The target is a phage tail assembly chaperone from Bacillota.

Target sequence: MKNLEAFLNPKKKPNMRFILSEDFVGEDGAPLVWEMRTLSARELCEVRSYYEGRGQEETTLALLAKSLVTPNLSDAELLRGLSQKEGRTILDPAEALKSLLDAAQLGVLLACYFKHQQVNNFYELVDEAKNS

Starting binder sequence: EIFRFDQSDLDIDVSDGGLQELVKALRRMLLRELDDDDEESGFSAAFIRAALRILIEVLKEAGLDDPDSPAVKKLVEKIAEQVKFYRDFFQ

The predicted pose of the binder on its target:
Amino acid sequence: MKNLEAFLNPKKKPNMRFILSEDFVGEDGAPLVWEMRTLSARELCEVRSYYEGRGQEETTLALLAKSLVTPNLSDAELLRGLSQKEGRTILDPAEALKSLLDAAQLGVLLACYFKHQQVNNFYELVDEAKNS
Amino acid sequence: EIFRFDQSDLDIDVSDGGLQELVKALRRMLLRELDDDDEESGFSAAFIRAALRILIEVLKEAGLDDPDSPAVKKLVEKIAEQVKFYRDFFQ
């Protein structure tokens, strides 16, 4: 097959580093830097299949949680802390995300998700707007 | 290299009157493009706010602030299409 190596090893998109909110502050007093990866087409289809019939809210929360590298919403220490804070067991990353954020912060995270999962489209939109 | 949305972008209480009117106009335009019968689900509000934040960021980067310009109208349509694609794929 012609160009097989190129199809097997495409360039990877870098993760997006972002500040979600001033409310999450590190030990140095600076706002925490969150990190989001790009989801693959396989991962999108897997979430769609797994969450079929569960509704868009649960599916979206699952996608957001799956896309986060920092914080890791599957980290046992984090889940234990959130469970203690809520007074109930939290094991599901989507439930962890709902416990971690208020409504405004969840909205910001969703905006970050749209921006990153379509990052080339964002800059294309800017270029088109500038040249109109 | 570290991205951040301006936390005051959607905070109408602290923004000037020009920004408030722009945000209201963009929201109305976006709702029109996204809603089939002017109906919203409860979670649909999160999509609208996210799309609105993206709209504001693009306009800031492009140096635009007129919701009646053809460039802004086209931008709203494109972002609405992206949100619709997401909704349809994860129905």

Every structure here, and every gain, loss or tie in binding, was computed rather than measured.

## Round 1: Ala50, Phe89 and Phe90

Against the starting design, our initial reference, the variant with glycine in place of the binder's Ala50, leucine in place of Phe89 and valine in place of Phe90 lost on predicted affinity. Ala50, in the second helix, had nestled against the target's Leu110, Ala111 and Phe114, a surface that glycine only grazed. In the third helix, Leu89 kept a backbone hydrogen bond to the target's Arg48 but gave up the packing there and on Leu44, while Val90 shifted toward the target's Gln56. Reduced hydrophobic burial may explain the loss, though no single substitution could be blamed.

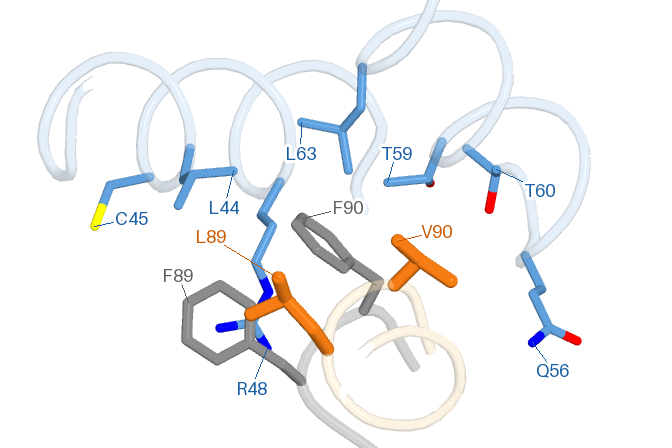
Valine in place of Phe90 and leucine in place of Phe89 near the target's Leu44, Arg48 and Thr59, with old side chains gray, new ones orange and target residues blue. These views use one predicted model apiece and draw its polar contacts as dashes; the text goes by what most predictions agree on, which may be fewer bonds.

## Round 2: Phe3, Lys78 and Phe89

The way I see it, valine in place of Phe3, alanine in place of Lys78 and leucine in place of Phe89 added up to a predicted loss for binding. In the binder's N-terminal loop, Val3 preserved the backbone hydrogen bonds to the target's Arg17 and Ile19, which need no particular side chain. Ala78, in the third helix, could not form lysine's salt bridge to the target's Glu128, and Leu89 again stopped packing against the target's Arg48.

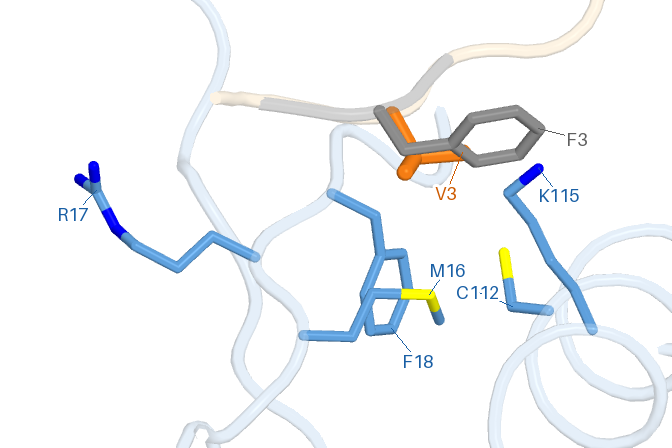
Valine in place of Phe3 beside the target's Met16, Phe18 and Lys115.

## Round 3: Phe43, Arg53 and Lys78

Against the reference, leucine in place of Phe43, lysine in place of Arg53 and methionine in place of Lys78 were predicted to leave a much poorer binder. In the second helix, Leu43 retained contact with the target's Glu57 and Thr60, while Lys53 moved from the target's Ala111 to Val108. Uncharged Met78 lay against the target's Leu125 without a salt bridge. The binder's Val58 also lost the target's Leu125 and Val126, so the damage may have been indirect.

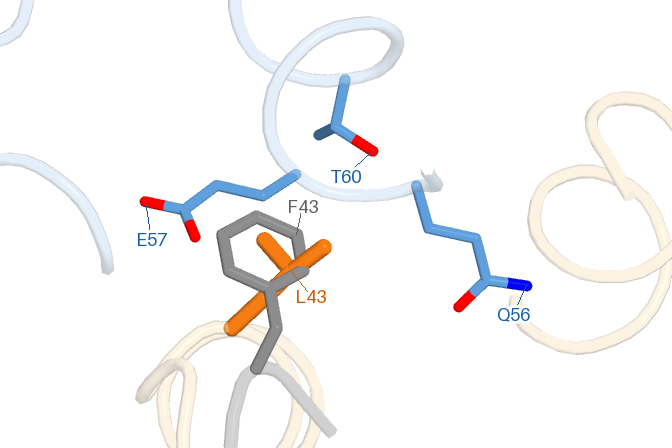
Leucine in place of Phe43 near the target's Gln56, Glu57 and Thr60.

## Round 4: Glu1 and Tyr86

The variant with glycine in place of Glu1 and leucine in place of Tyr86 lost to the reference on predicted affinity. The first residue hardly met the target either way. Tyr86, in the third helix, had hydrogen-bonded to the target's Thr60 and packed on Thr60, Leu63 and Phe114. Leucine, shorter and lacking a hydroxyl, reached only the target's Tyr113 and Phe114, making it the likelier cause.

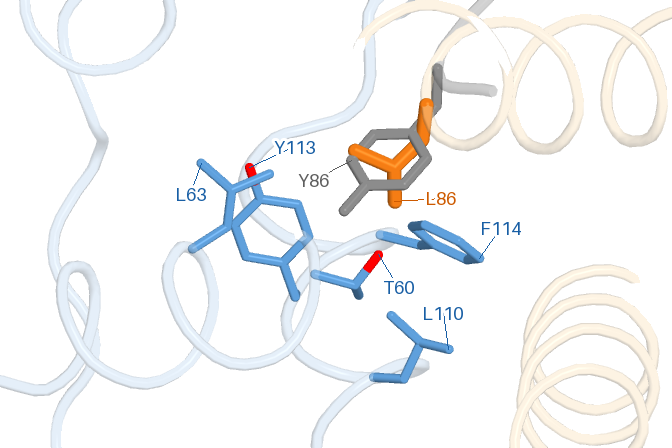
Leucine in place of Tyr86 among the target's Thr60, Leu63, Tyr113 and Phe114.

## Round 5: Glu57, Lys78 and Arg87

As I read it, asparagine in place of Glu57, arginine in place of Lys78 and lysine in place of Arg87 amounted to a loss for modelled binding. The contacts offered little explanation. Asn57 still lay on the target's Phe122, Arg78 kept the bridge to the target's Glu128, and Lys87 kept its backbone hydrogen bond to the target's Gln56, losing only the packing there.

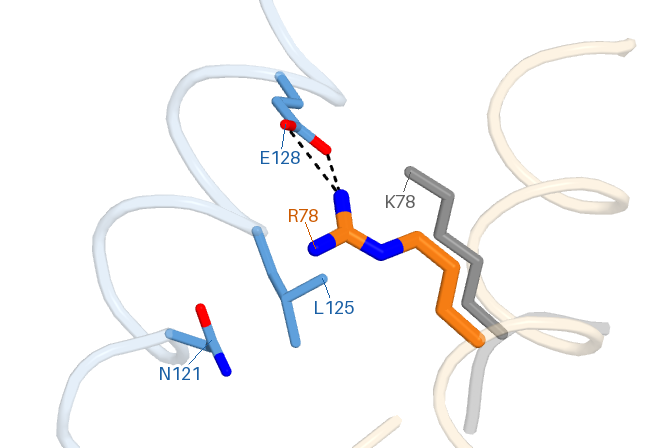
Arginine in place of Lys78 beside the target's Leu125 and Glu128.

## Round 6: Phe3 and Val58

Valine in place of Phe3 and leucine in place of Val58 were predicted to make the binder far poorer than the reference. Val3 behaved as before. Val58, in the second helix, had fitted against the target's Phe122, Leu125 and Val126, whereas leucine traded Leu125 for Tyr123. The binder's Leu64 and Lys78 also lost their partners, suggesting that the longer side chain disturbed the fit along this target helix.

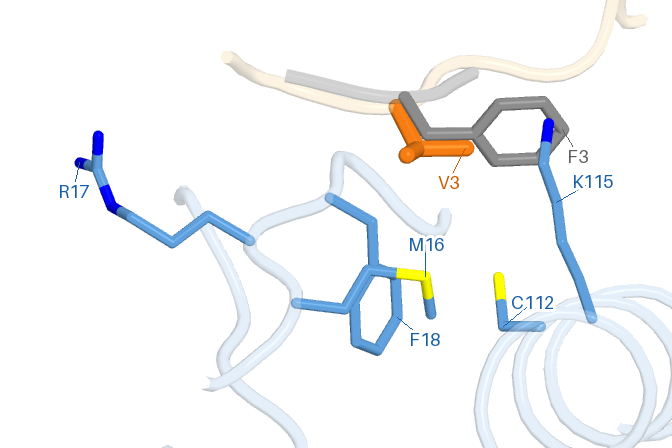
Valine in place of Phe3 near the target's Arg17, Phe18 and Lys115.

## Round 7: Val58, Glu61 and Leu64

Against the reference, the variant with glutamate in place of Val58, tyrosine in place of Glu61 and isoleucine in place of Leu64 lost heavily on predicted affinity. Glu58 brought a charge to a hydrophobic patch, probably at a cost, and lost the target's Leu125 and Val126. Tyr61 let go of the target's Val126 and found no lasting partner, and in the following loop Ile64 no longer rested on the target's Ala129.

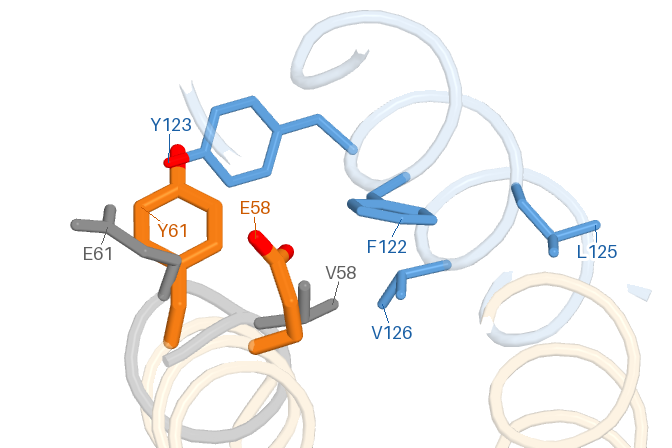
Glutamate in place of Val58 and tyrosine in place of Glu61 near the target's Phe122, Tyr123 and Val126.

## Round 8: Lys78 and Gln91

To my eye, histidine in place of Lys78 and serine in place of Gln91 were a loss for computed binding. The binder's terminal residue merely brushed the target's Gln56 in both forms. Histidine, shorter than lysine and mostly neutral, packed on the target's Leu125 without bridging to Glu128. That may have contributed, although round 5 showed that keeping the bridge was no guarantee.

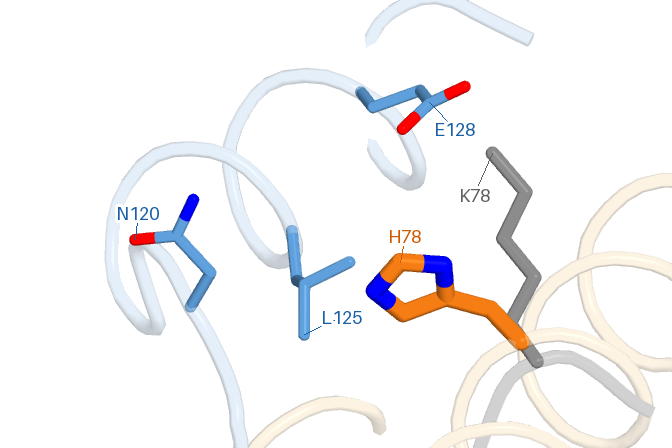
Histidine in place of Lys78 beside the target's Leu125 and Glu128.

## Round 9: Phe3, Val58 and Gln82

Against the reference, valine in place of Phe3, leucine in place of Val58 and asparagine in place of Gln82 were expected to leave a far weaker binder. Leu58 again missed the target's Leu125, and Val3 now lost the target's Lys115. In the third helix, Asn82 touched the target's Phe122 instead of Gln118, without rescuing the pair from round 6.

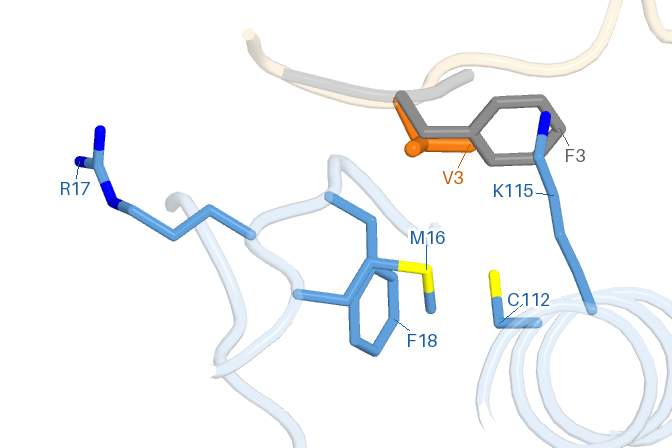
Valine in place of Phe3 near the target's Met16, Phe18 and Lys115.

## Round 10: Glu1, Phe3 and Ile79

The variant with serine in place of Glu1, valine in place of Phe3 and valine in place of Ile79 fell far behind the reference on predicted affinity. Positions 1 and 79 scarcely touched the target before or after. Val3 lost the target's Lys115, and the binder's Arg4 stopped packing on the target's Ile19. The ring of Phe3 may help seat this loop, but these modest changes did not fully explain so large a drop.

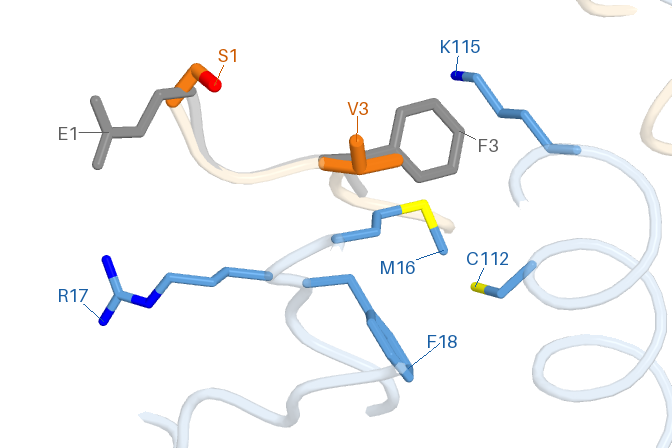
Valine in place of Phe3 and serine in place of Glu1 near the target's Arg17 and Phe18.

## Round 11: Phe3 and Phe89

The way I see it, methionine in place of Phe3 and glutamate in place of Phe89 were a large predicted loss for binding. The complex could not be modelled reliably, so there were no new contacts to read. Both rings had covered target surface, at Phe18 and Lys115 and at Leu44 and Arg48 respectively, and removing them together may have loosened two separate anchors.

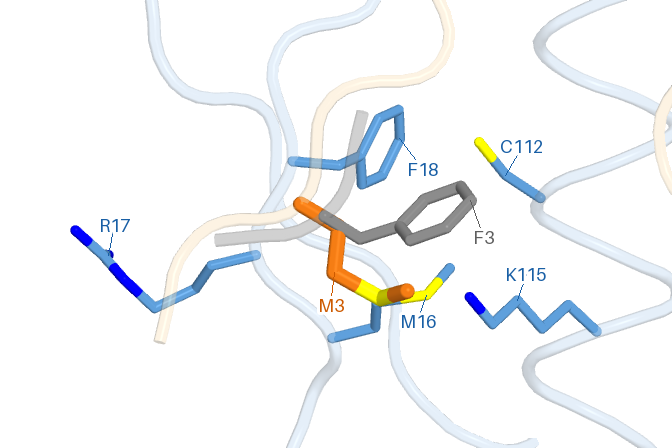
Methionine in place of Phe3, shown with the target's Phe18 and Lys115.

## Round 12: Phe43, Val58 and Glu61

Against the reference, alanine in place of Phe43, alanine in place of Val58 and aspartate in place of Glu61 were predicted to give a poorer binder. Ala43 no longer reached the target's Thr60, and Ala58 only skimmed the target's Val126. Asp61 exchanged packing on that valine for a backbone hydrogen bond to the target's Lys130. Both smaller and longer residues had now accompanied losses at position 58, hinting at a close fit for valine.

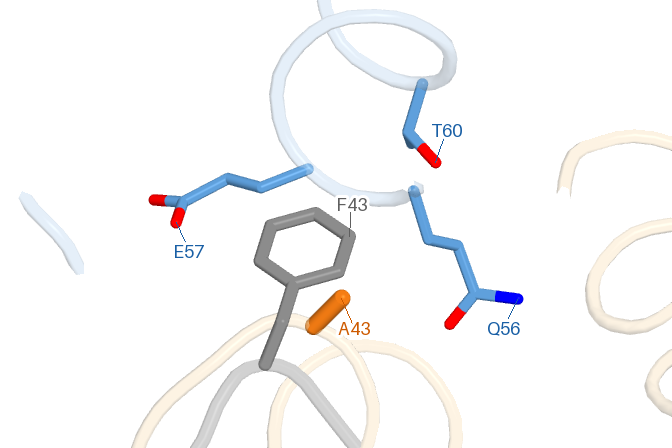
Alanine in place of Phe43 near the target's Gln56, Glu57 and Thr60.

## Round 13: Glu1, Ala50 and Phe89

The variant with threonine in place of Glu1, leucine in place of Ala50 and tryptophan in place of Phe89 lost to the reference by a wide margin on predicted affinity. Again no trustworthy binding arrangement emerged. Leucine may have crowded the target's Leu110, Ala111 and Phe114, or tryptophan may have been too bulky beside its Leu44 and Arg48.

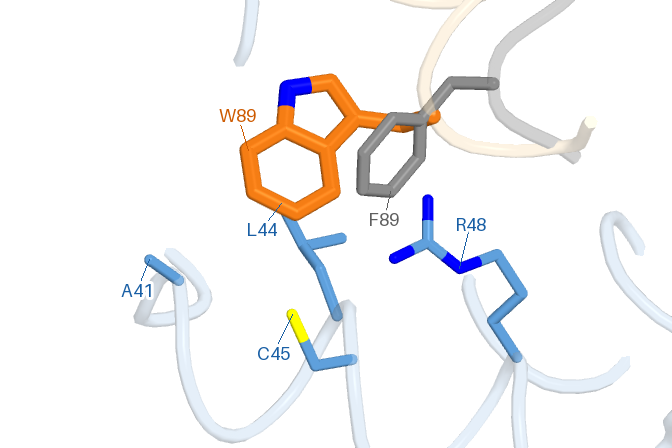
Tryptophan in place of Phe89, shown with the target's Leu44 and Arg48.

## Round 14: Phe3, Gln82 and Tyr86

In my reading, glutamate in place of Phe3, tyrosine in place of Gln82 and glutamine in place of Tyr86 were a loss for modelled binding. Glu3 gained a salt bridge to the target's Lys115, and Tyr82 spread over the target's Phe114, Gln118 and Val119. Gln86, however, gave up all of tyrosine's contacts for a hydrogen bond to the target's Gln118. The new interactions apparently did not repay the loss of the rings at positions 3 and 86.

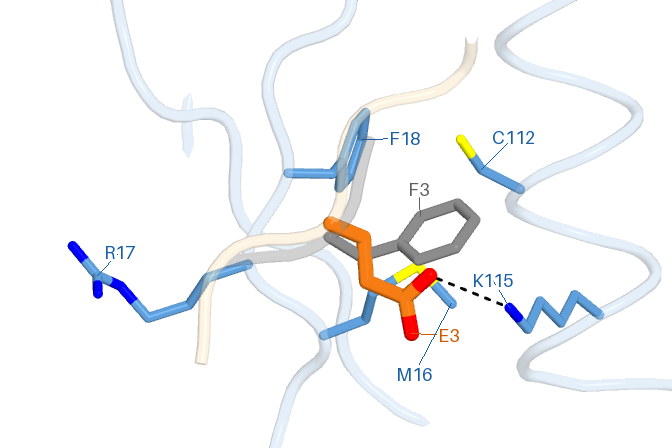
Glutamate in place of Phe3 beside the target's Phe18 and Lys115.

## Round 15: Ile2, Val58 and Ala62

Against the reference, methionine in place of Ile2, methionine in place of Val58 and tyrosine in place of Ala62 were predicted to leave a much poorer binder. Met2 kept isoleucine's contacts with the target's Arg17, Phe18, Ile19 and Val33. Tyr62 extended from the target's Lys130 to Tyr123 and Val126, but Met58 lost the target's Leu125 and Val126. Extra bulk here probably displaced the binder's second helix.

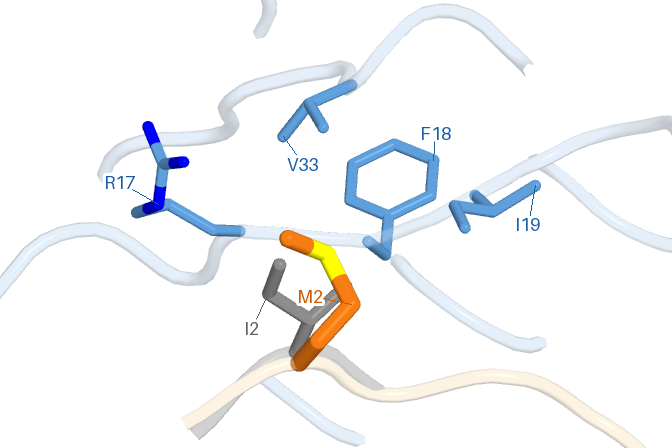
Methionine in place of Ile2 among the target's Arg17, Phe18, Ile19 and Val33.

## Round 16: Phe43 and Ile54

Against the reference, the variant with methionine in place of Phe43 and leucine in place of Ile54 won on predicted affinity. Met43 kept the target's Glu57 and Thr60 and added Gln56, but so had leucine in round 3. Further along the second helix, Ile54 had packed only on the target's Lys115, whereas leucine also reached Phe114 and Phe122. Branching farther from the backbone plausibly suited this aromatic surface, though neither substitution was tested alone. Both were carried into the new reference.

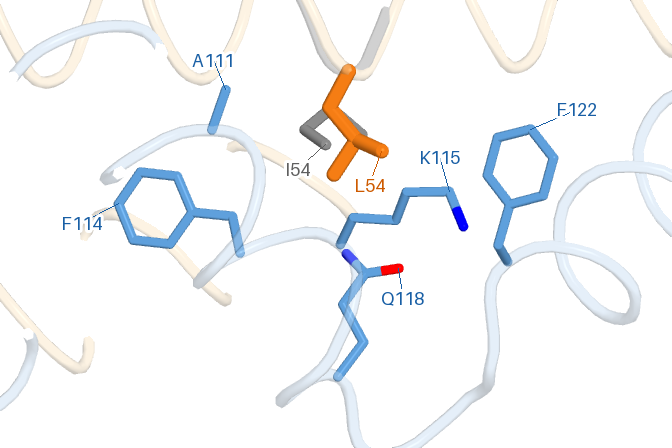
Leucine in place of Ile54 among the target's Phe114, Lys115 and Phe122.

## Round 17: Ala46, Ile79 and Phe90

The way I see it, leucine in place of Ala46, valine in place of Ile79 and valine in place of Phe90 were a predicted gain for binding. Ala46, in the second helix, had hardly reached the target's Leu110, while leucine packed on both Leu106 and Leu110. Position 79 stayed off the interface, and Val90 kept the target's Thr59 while trading Val47, Arg48 and Leu63 for Gln56. Both valines had appeared in losing variants, so the added hydrophobic contact at 46 seemed the likeliest benefit. All three joined the reference.

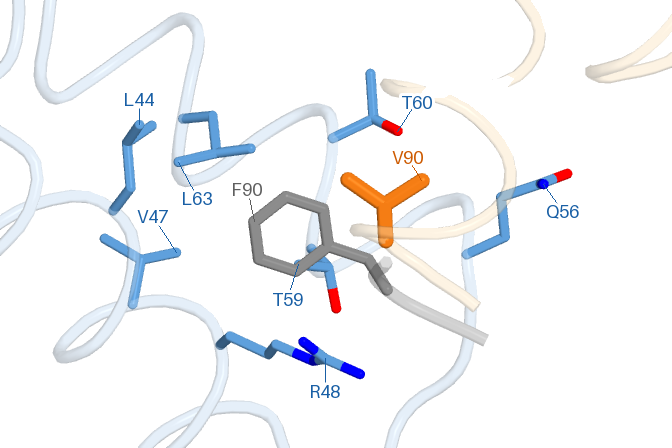
Valine in place of Phe90 near the target's Arg48, Gln56 and Thr59.

## Round 18: Arg4, Leu54 and Leu64

Against this reference, phenylalanine in place of Arg4, phenylalanine in place of Leu54 and tyrosine in place of Leu64 were predicted to make a far poorer binder. Phe4 stayed on the target's Ile19 but lost the salt bridge to Glu22, and Tyr64 left the target's Ala129. Phe54 touched more of the target, adding Phe114, Asn120 and Leu125, but its ring may have been too large to fit comfortably.

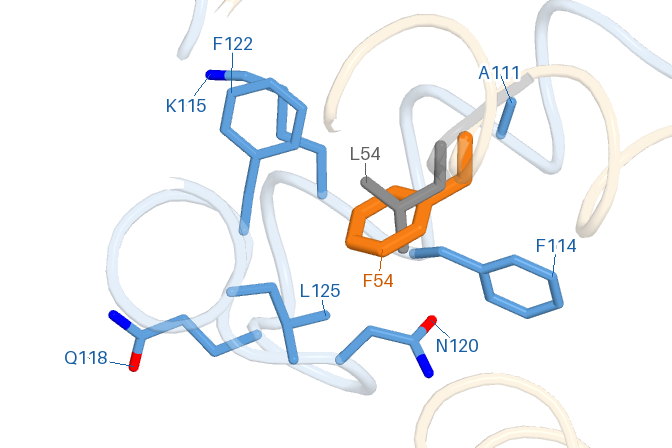
Phenylalanine in place of Leu54 among the target's Phe114, Lys115, Phe122 and Leu125.

## Round 19: Arg4, Glu61 and Val83

The variant with threonine in place of Arg4, arginine in place of Glu61 and isoleucine in place of Val83 beat the reference on predicted affinity. Thr4 gave up the bridge to the target's Glu22, which therefore seemed dispensable. Arg61 kept the target's Phe122 and Val126, and Ile83, in the third helix, kept the target's Phe114. Elsewhere, the binder's Gln7 gained the target's Val108, and its Leu54 gained the target's Val119. The contacts did not clearly explain the improvement, and all three substitutions were retained.

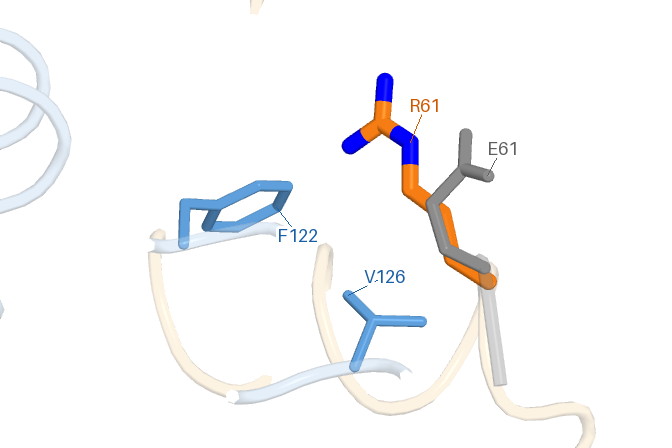
Arginine in place of Glu61 beside the target's Phe122 and Val126.

## What the predictions favored

The best design combined the substitutions of rounds 16, 17 and 19. Its interface was confidently modelled, and it was predicted to bind far better than the starting design.

Best binder sequence: EIFTFDQSDLDIDVSDGGLQELVKALRRMLLRELDDDDEESGMSALFIRAALRLLIEVLKRAGLDDPDSPAVKKLVEKVAEQIKFYRDFVQ

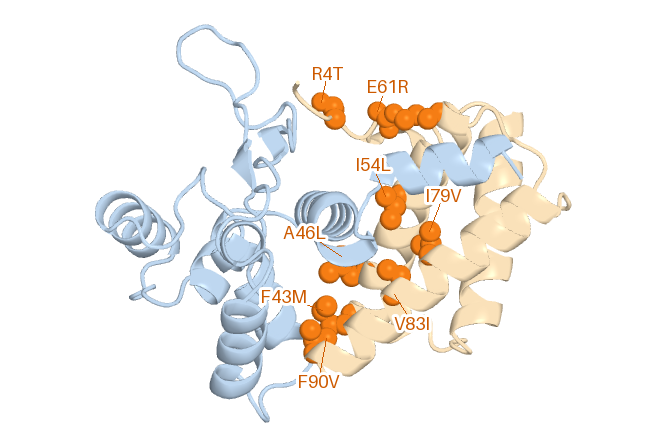
The whole final complex, with the target pale blue, the binder pale orange and side chains that differ from the start as orange spheres.

Because substitutions came in groups, preferences at single positions remain inferences. The predictions favored well-fitted hydrophobic side chains along the target's helical surface from Leu106 to Ala129. On the binder, that meant leucine at 46 and 54, a small alanine at 50, a compact valine at 58 and leucine at 64, with isoleucine at 83 against the target's Phe114.

Around this core, they favored the binder's Ile2 and Phe3 along the target's Arg17 to Ile19, a flexible Met43 and a hydrogen-bonding Tyr86 at the target's Thr60, Phe89 on the target's Leu44 and Arg48, and a positive Lys78 opposite the target's Glu128. Smaller residues were tolerated at binder positions 4, 79 and 90.

The predictions argued against replacing the binder's rings at 3, 86 and 89, changing the size of 50 or 58, placing a charge at 58, or crowding 54, 62 and 64 with aromatics. Touching more of this target helped predicted binding only when the existing fit appeared to survive.